The starting design is a nanobody (VHH) aimed at a PadR family DNA-binding transcriptional regulator from Polymorphobacter multimanifer.

Target: MRSRKPSPQTVRVLAALLARAADWRYGYELTKEIGLPSGTLYPVLMRLADQGLLDAEWRASDRPGAPPRHAYRLSRTGVAFALASVDAAAATNTLPGATLA

Starting design: QVQLVESGGGLVQAGGSLRLSCAASGSISSIYAMGWYRQAPGKQRELVAAINSNGFAVYADSVKGRFTLSRDNAKNTVYLQMNSLKPEDTAVYYCNVLPKDDYWGQGTQVTVSS

Numbering runs sequentially along each chain, not by an antibody scheme. The binder's CDR2 lies against target Leu18, Leu83, Val86 and Asp87, while CDR3 covers Arg76, Thr77 and Val79 on the same helical face. In the framework, Trp104 rests on target Arg76, Asp61 forms a salt bridge with Arg20, and Lys64 hydrogen-bonds to the backbone of Ala19. Every structure and outcome here is a model's prediction, untested by experiment. Mutations always refer to the binder, and each variant is compared with the working design, the best so far.

Q: Neither Ile31 in CDR1 nor Lys100 in CDR3 has a steady target contact. What does I31K/K100P do?

A: Predicted affinity rises sharply, and this becomes the working design. The new residues make no steady contact either, but binder Pro99 now reaches Arg76, Leu47 meets Ala21, and Asn52 bonds to the backbone of Leu83. Proline may stiffen CDR3 in a useful shape, though the mutations cannot be credited separately.

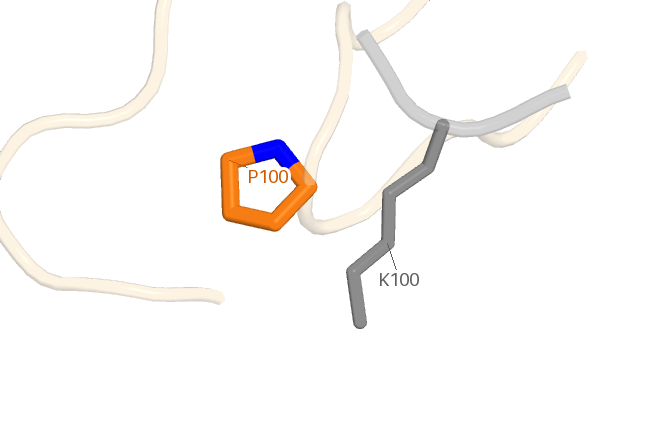
K100P, with the old binder overlaid on the new pose and no target residue near enough to draw; close-ups show old side chains gray, new ones orange and target residues blue. Only one of the repeated predictions is pictured each time, with dashes for its possible hydrogen bonds; the description keeps to bonds found in a majority of the models.

Q: Val58 in CDR2 rests on target Leu18 and Leu83, and Pro99 in CDR3 on Arg76 and Thr77. How does V58A/P99T fare?

A: It comes out ahead in the prediction and is carried forward. Ala58 keeps Leu18, and the Thr99 backbone hydrogen-bonds to Arg76. Binder Gln44 gains bonds to Trp24 and Glu57, and Leu47 moves from Ala21 to Val79, while the Asp61 salt bridge and Asn52's bond to Leu83 disappear. The binder seems to settle into a somewhat different fit.

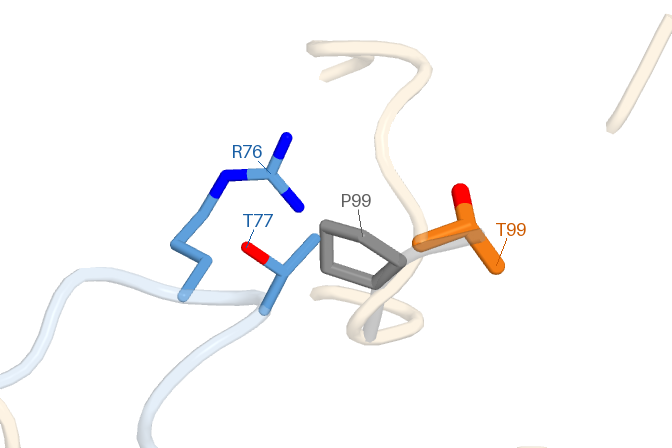
P99T beside target Arg76 and Thr77.

Q: Ile28 and Tyr32 in CDR1 have no lasting contact with the target. What follows from I28V/Y32D?

A: The pair is predicted to boost binding and joins the working design. Neither new residue holds a contact, so the interface offers no explanation.

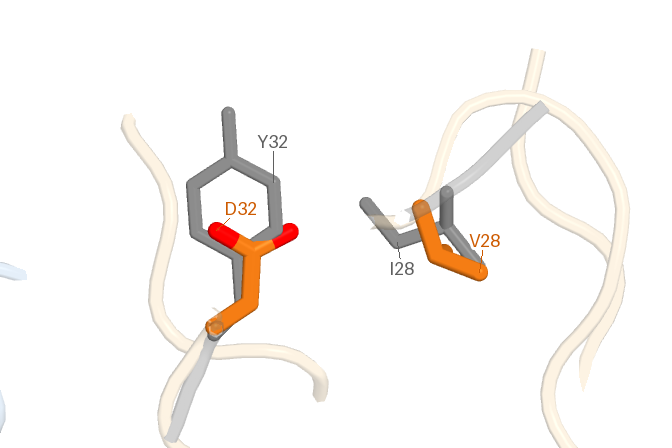
I28V/Y32D, with no target residue near enough to draw.

Q: Ala58 touches target Leu18, and Leu98 in CDR3 lies against Arg76 and Val79. What about A58V/L98Y?

A: This variant is far inferior by the score. Val58 regains Leu83 and Tyr98 adds Ala80, but binder Ala33 loses Ala80, Tyr37 loses Arg76, and Gln44 loses Trp24. The added bulk may prop the surfaces apart.

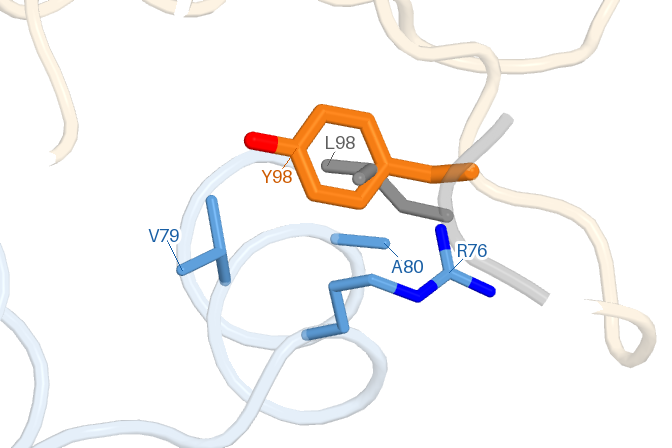
L98Y among target Arg76, Val79 and Ala80.

Q: In CDR2, Ala50 grazes target Val79 and Leu83, while Asn52 contacts Leu83 and hydrogen-bonds to Asp87. How does A50W/N52L compare?

A: Predicted affinity falls steeply, and the model cannot place the binder reliably. Tryptophan probably lacks room, and leucine cannot donate a hydrogen bond to aspartate.

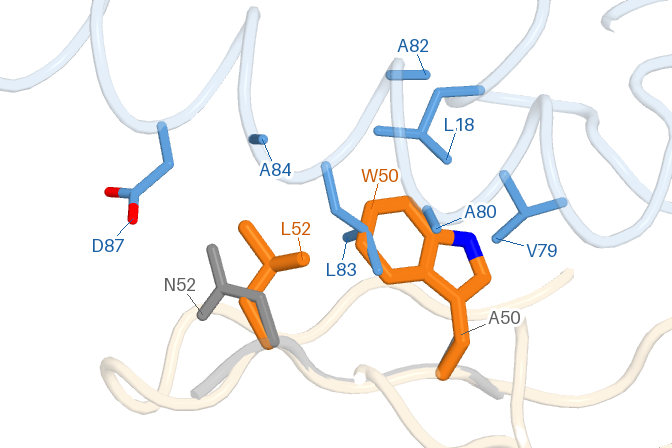
A50W/N52L overlaid on the earlier pose, near target Val79, Leu83 and Asp87.

Q: Ala33 in CDR1 meets target Ala80, and Phe56 in CDR2 covers Leu83, Val86 and Asp87. What happens with A33V/F56M?

A: It comes out far behind in the prediction. Both replacements keep their partners, and binder Leu47 gains Ala21 as Asn52 loses Leu83. These small shifts explain little, though flexible methionine may cover the helix less well than a flat ring.

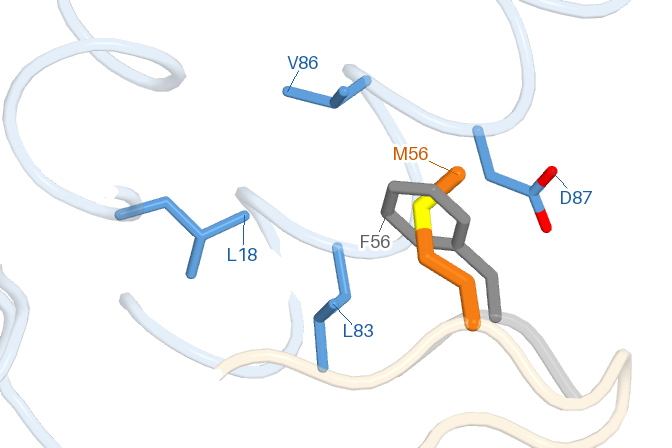
F56M near target Leu18, Leu83, Val86 and Asp87.

Q: Phe56 sits on that same patch, and Pro100 now leans on target Thr77. What does F56W/P100G bring?

A: It is predicted to diminish binding. Trp56 hydrogen-bonds to Asp87 and reaches the target's Ala90, Thr99 and Leu100, but leaves Leu83. Gly100 only brushes Arg76 and Thr77. Lost Leu83 packing or a looser CDR3 could outweigh the new contacts.

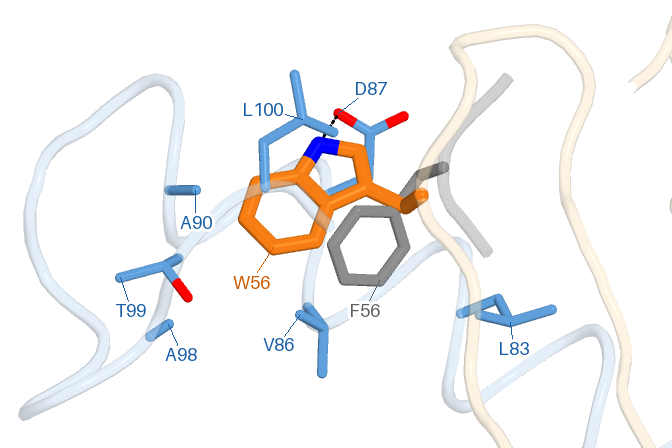
F56W with target residues including Leu83, Val86, Asp87 and Ala90.

Q: Leu98 contacts target Arg76 and Val79, and Asp102 in CDR3 forms a salt bridge with Arg76. How does L98E/D102N do?

A: By the score it is much inferior, and no dependable pose emerges. Asparagine gives up the salt bridge, while glutamate would put a charge against nonpolar Val79. Moving the acid along the loop apparently does not compensate.

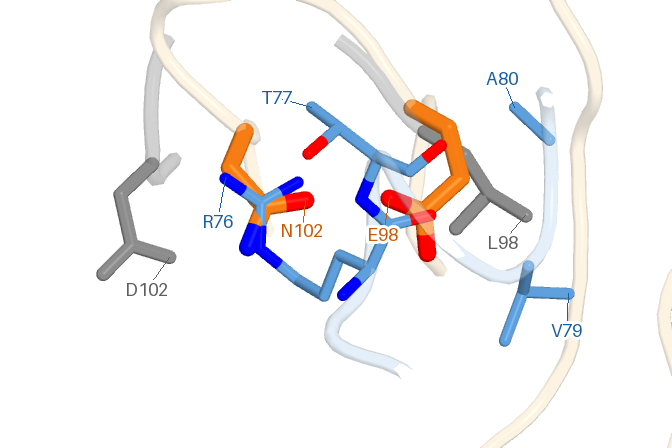
L98E/D102N overlaid on the earlier pose, by target Arg76, Thr77, Val79 and Ala80.

Q: Ala33 touches target Ala80, and Asn96 in CDR3 hydrogen-bonds to Arg76. What is the effect of A33T/N96W?

A: Predicted affinity falls a long way. Thr33 keeps Ala80 and Trp96 lies against Arg76 and Val79, but the hydrogen bond is gone. Binder Val97 and Leu98 also lose Arg76, suggesting that the large ring disturbs the loop's grip on the arginine.

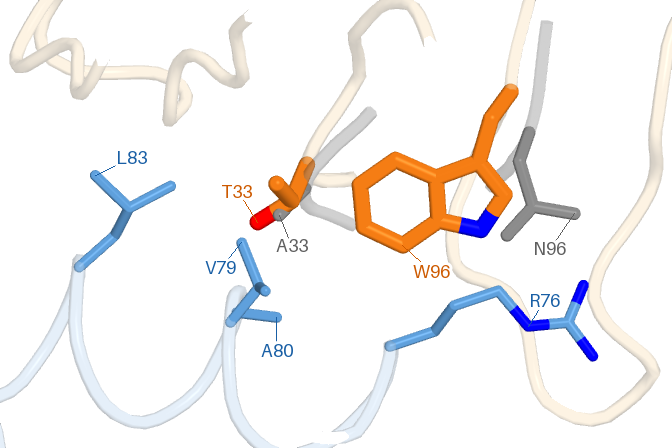
A33T/N96W near target Arg76, Val79, Ala80 and Leu83.

Q: Phe56 covers target Leu83, Val86 and Asp87, and Leu98 covers Arg76 and Val79. Where does F56L/L98A land?

A: It lands far behind in the prediction. Leu56 trades Val86 for target Leu100, and Ala98 scarcely reaches Arg76 and Ala80. Binder Asn96 and Val97 lose their bonds to Arg76, and Pro100 leaves Thr77. The smaller side chains probably leave both patches underfilled.

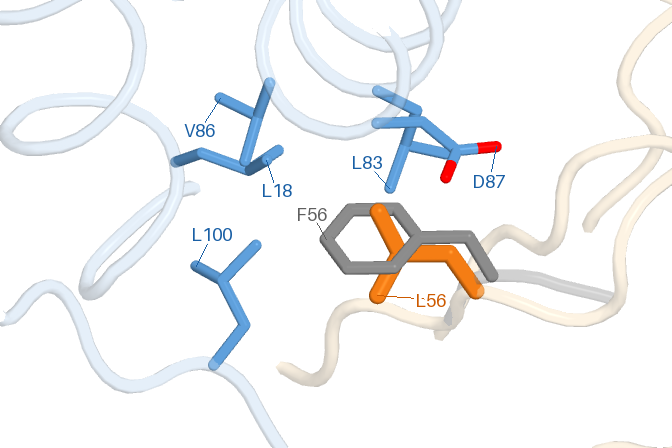
F56L near target Leu83, Val86, Asp87 and Leu100.

Q: With Phe56 over target Leu83, Val86 and Asp87, and Asp102 paired with Arg76, what does F56L/D102Y do?

A: It is predicted to diminish binding greatly, leaving the pose uncertain. Tyrosine, like asparagine, cannot supply the salt bridge, although losing the ring at 56 may matter as well.

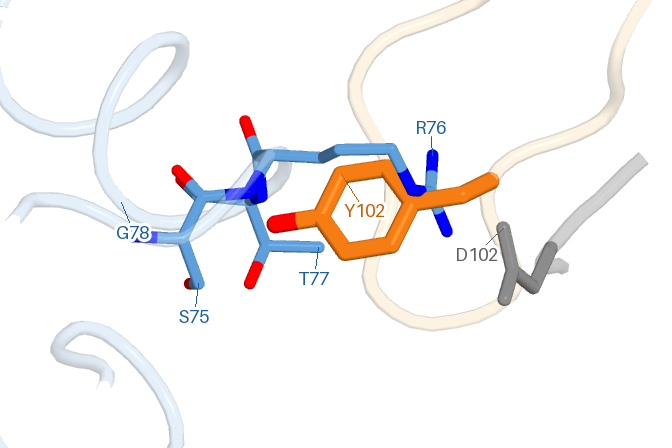
D102Y overlaid on the earlier pose, beside target Ser75, Arg76, Thr77 and Gly78.

Q: Ala50 just reaches target Val79 and Leu83, and Phe56 also lies on Leu83. How does A50I/F56M turn out?

A: It is far inferior by the score, with no trustworthy placement. Met56 still allowed a pose alongside Val33, which hints that position 50 has little space for a larger residue.

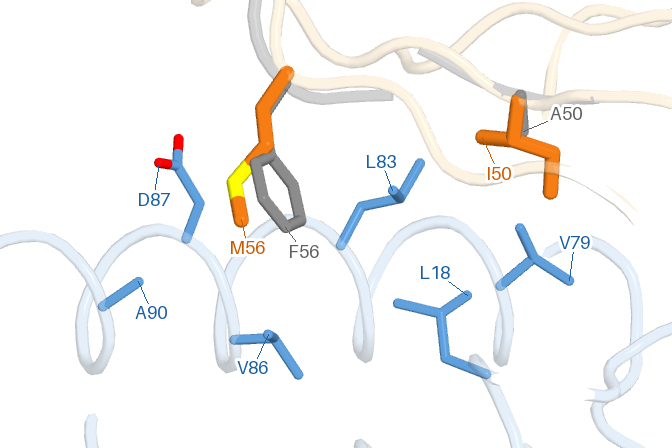
A50I/F56M overlaid on the earlier pose, near target Val79, Leu83, Val86 and Asp87.

Q: In CDR3, Pro100 touches target Thr77, and the Asp101 backbone hydrogen-bonds to Arg76. What comes of P100W/D101Y?

A: Predicted affinity falls. Both new residues bond to Arg76 through their backbones, but the Thr77 contact is lost. The rings find no packing partners, and removing proline's rigidity or a negative charge near arginine may be costly.

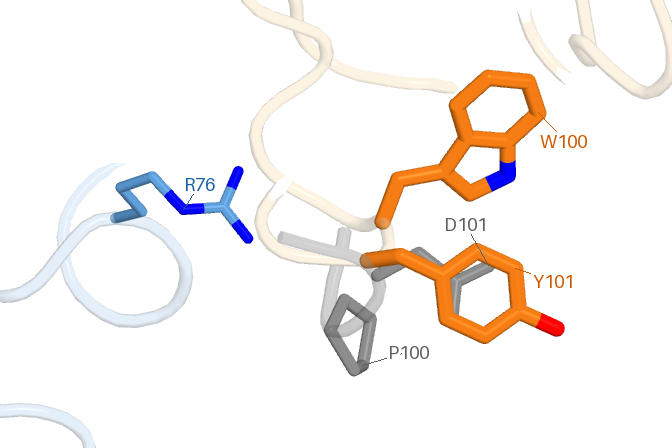
P100W/D101Y by target Arg76, with the old binder overlaid on the new pose.

Q: Asn54 in CDR2 hydrogen-bonds to target Asp87, and Leu98 rests on Arg76 and Val79. What about N54L/L98I?

A: The variant comes out far behind, and the prediction settles on no convincing pose. Leucine at 54 cannot bond to Asp87, and isoleucine's branching near the backbone may fit poorly at 98.

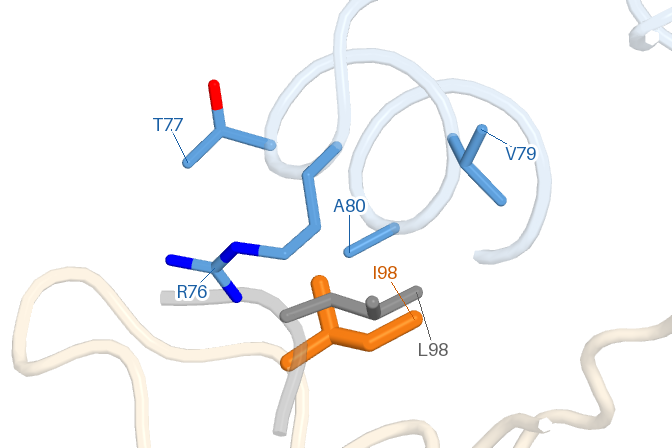
L98I among target Arg76, Thr77, Val79 and Ala80.

Q: Ala33 meets target Ala80, and Ala57 in CDR2 only skims Leu83. How does A33P/A57T compare?

A: The prediction is about level, so the working design stays. Both replacements keep the same contacts, while binder Asn96 gains packing against Arg76 and Leu98 loses it. These compact substitutions seem to be tolerated.

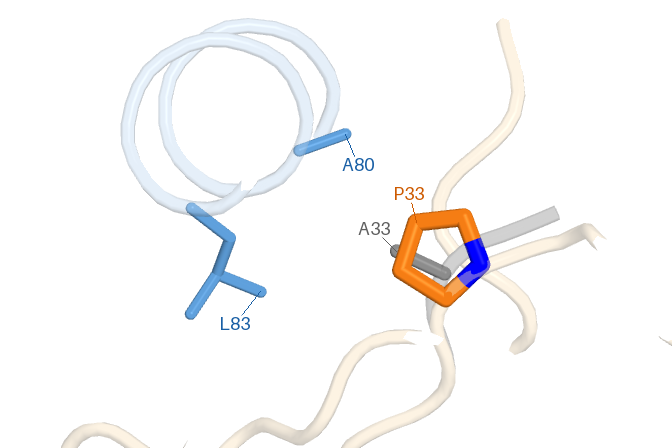
A33P near target Ala80 and Leu83.

Q: Asn52 contacts target Leu83 and bonds to Asp87, while the Thr99 backbone bonds to Arg76. What does N52G/T99I do?

A: It is predicted to diminish binding. Ile99 keeps the backbone bond and binder Pro100 adds one to Arg76, but Gly52 hardly touches Leu83 and offers nothing to Asp87. Losing the asparagine side chain is the likelier cause.

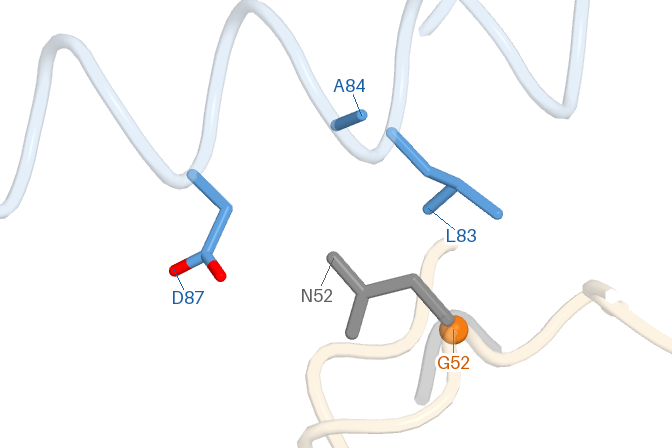
N52G beside target Leu83, Ala84 and Asp87.

Q: Phe56 spans target Leu83, Val86 and Asp87, and the Asp101 backbone bonds to Arg76. How does F56Q/D101K fare?

A: Predicted affinity falls sharply. Gln56 retains only Asp87, and Lys101 has little contact with Arg76. Binder Asn52 loses its Asp87 bond, and Asp102 its packing on Arg76. Polar glutamine likely suits the hydrophobic patch poorly, and lysine may repel the arginine.

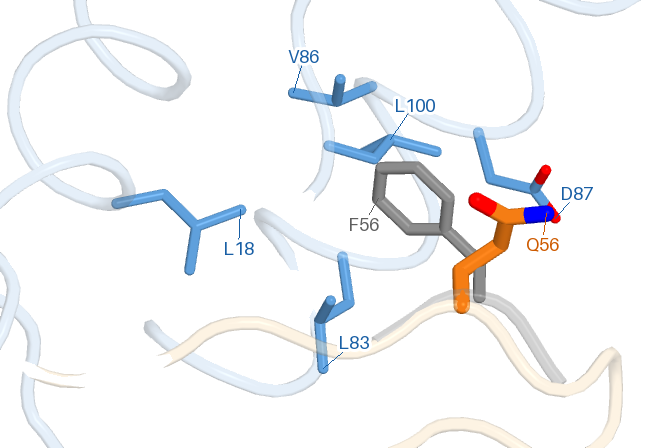
F56Q near target Leu18, Leu83, Val86 and Asp87.

The best design overall carries I28V/I31K/Y32D/V58A/P99T/K100P and comes out far ahead of the start, with a confidently predicted interface.

Final design: QVQLVESGGGLVQAGGSLRLSCAASGSVSSKDAMGWYRQAPGKQRELVAAINSNGFAAYADSVKGRFTLSRDNAKNTVYLQMNSLKPEDTAVYYCNVLTPDDYWGQGTQVTVSS

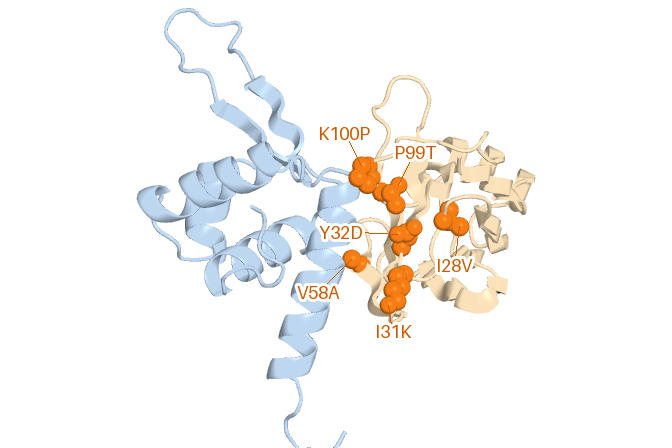
The final complex, with the target pale blue, the binder pale orange and side chains that differ from the start as orange spheres.

Because mutations came in pairs, preferences at single positions remain inferences. The predictions favor a CDR3 wrapped around target Arg76, with Asn96 for hydrogen bonding, Asp102 for a salt bridge, and backbone bonds from Val97, Thr99 and Asp101. Binder Leu98 supplies medium-sized hydrophobic packing on Val79, and Pro100 sits against Thr77. Farther along the helix, they favor Phe56 over target Leu83 and Val86, with Asn52 and Asn54 bonding to Asp87. Small residues suit binder positions 50 and 58, and alanine or proline suits 33. Framework residues complete the interface, including Tyr37 and Trp104 on target Arg76, Leu47 on Val79 and Gln44 on Trp24. The predictions argue against replacing Phe56 or Leu98, adding bulk at 50 or 96, removing the acids near Arg76, or giving up the hydrogen bonds to Asp87.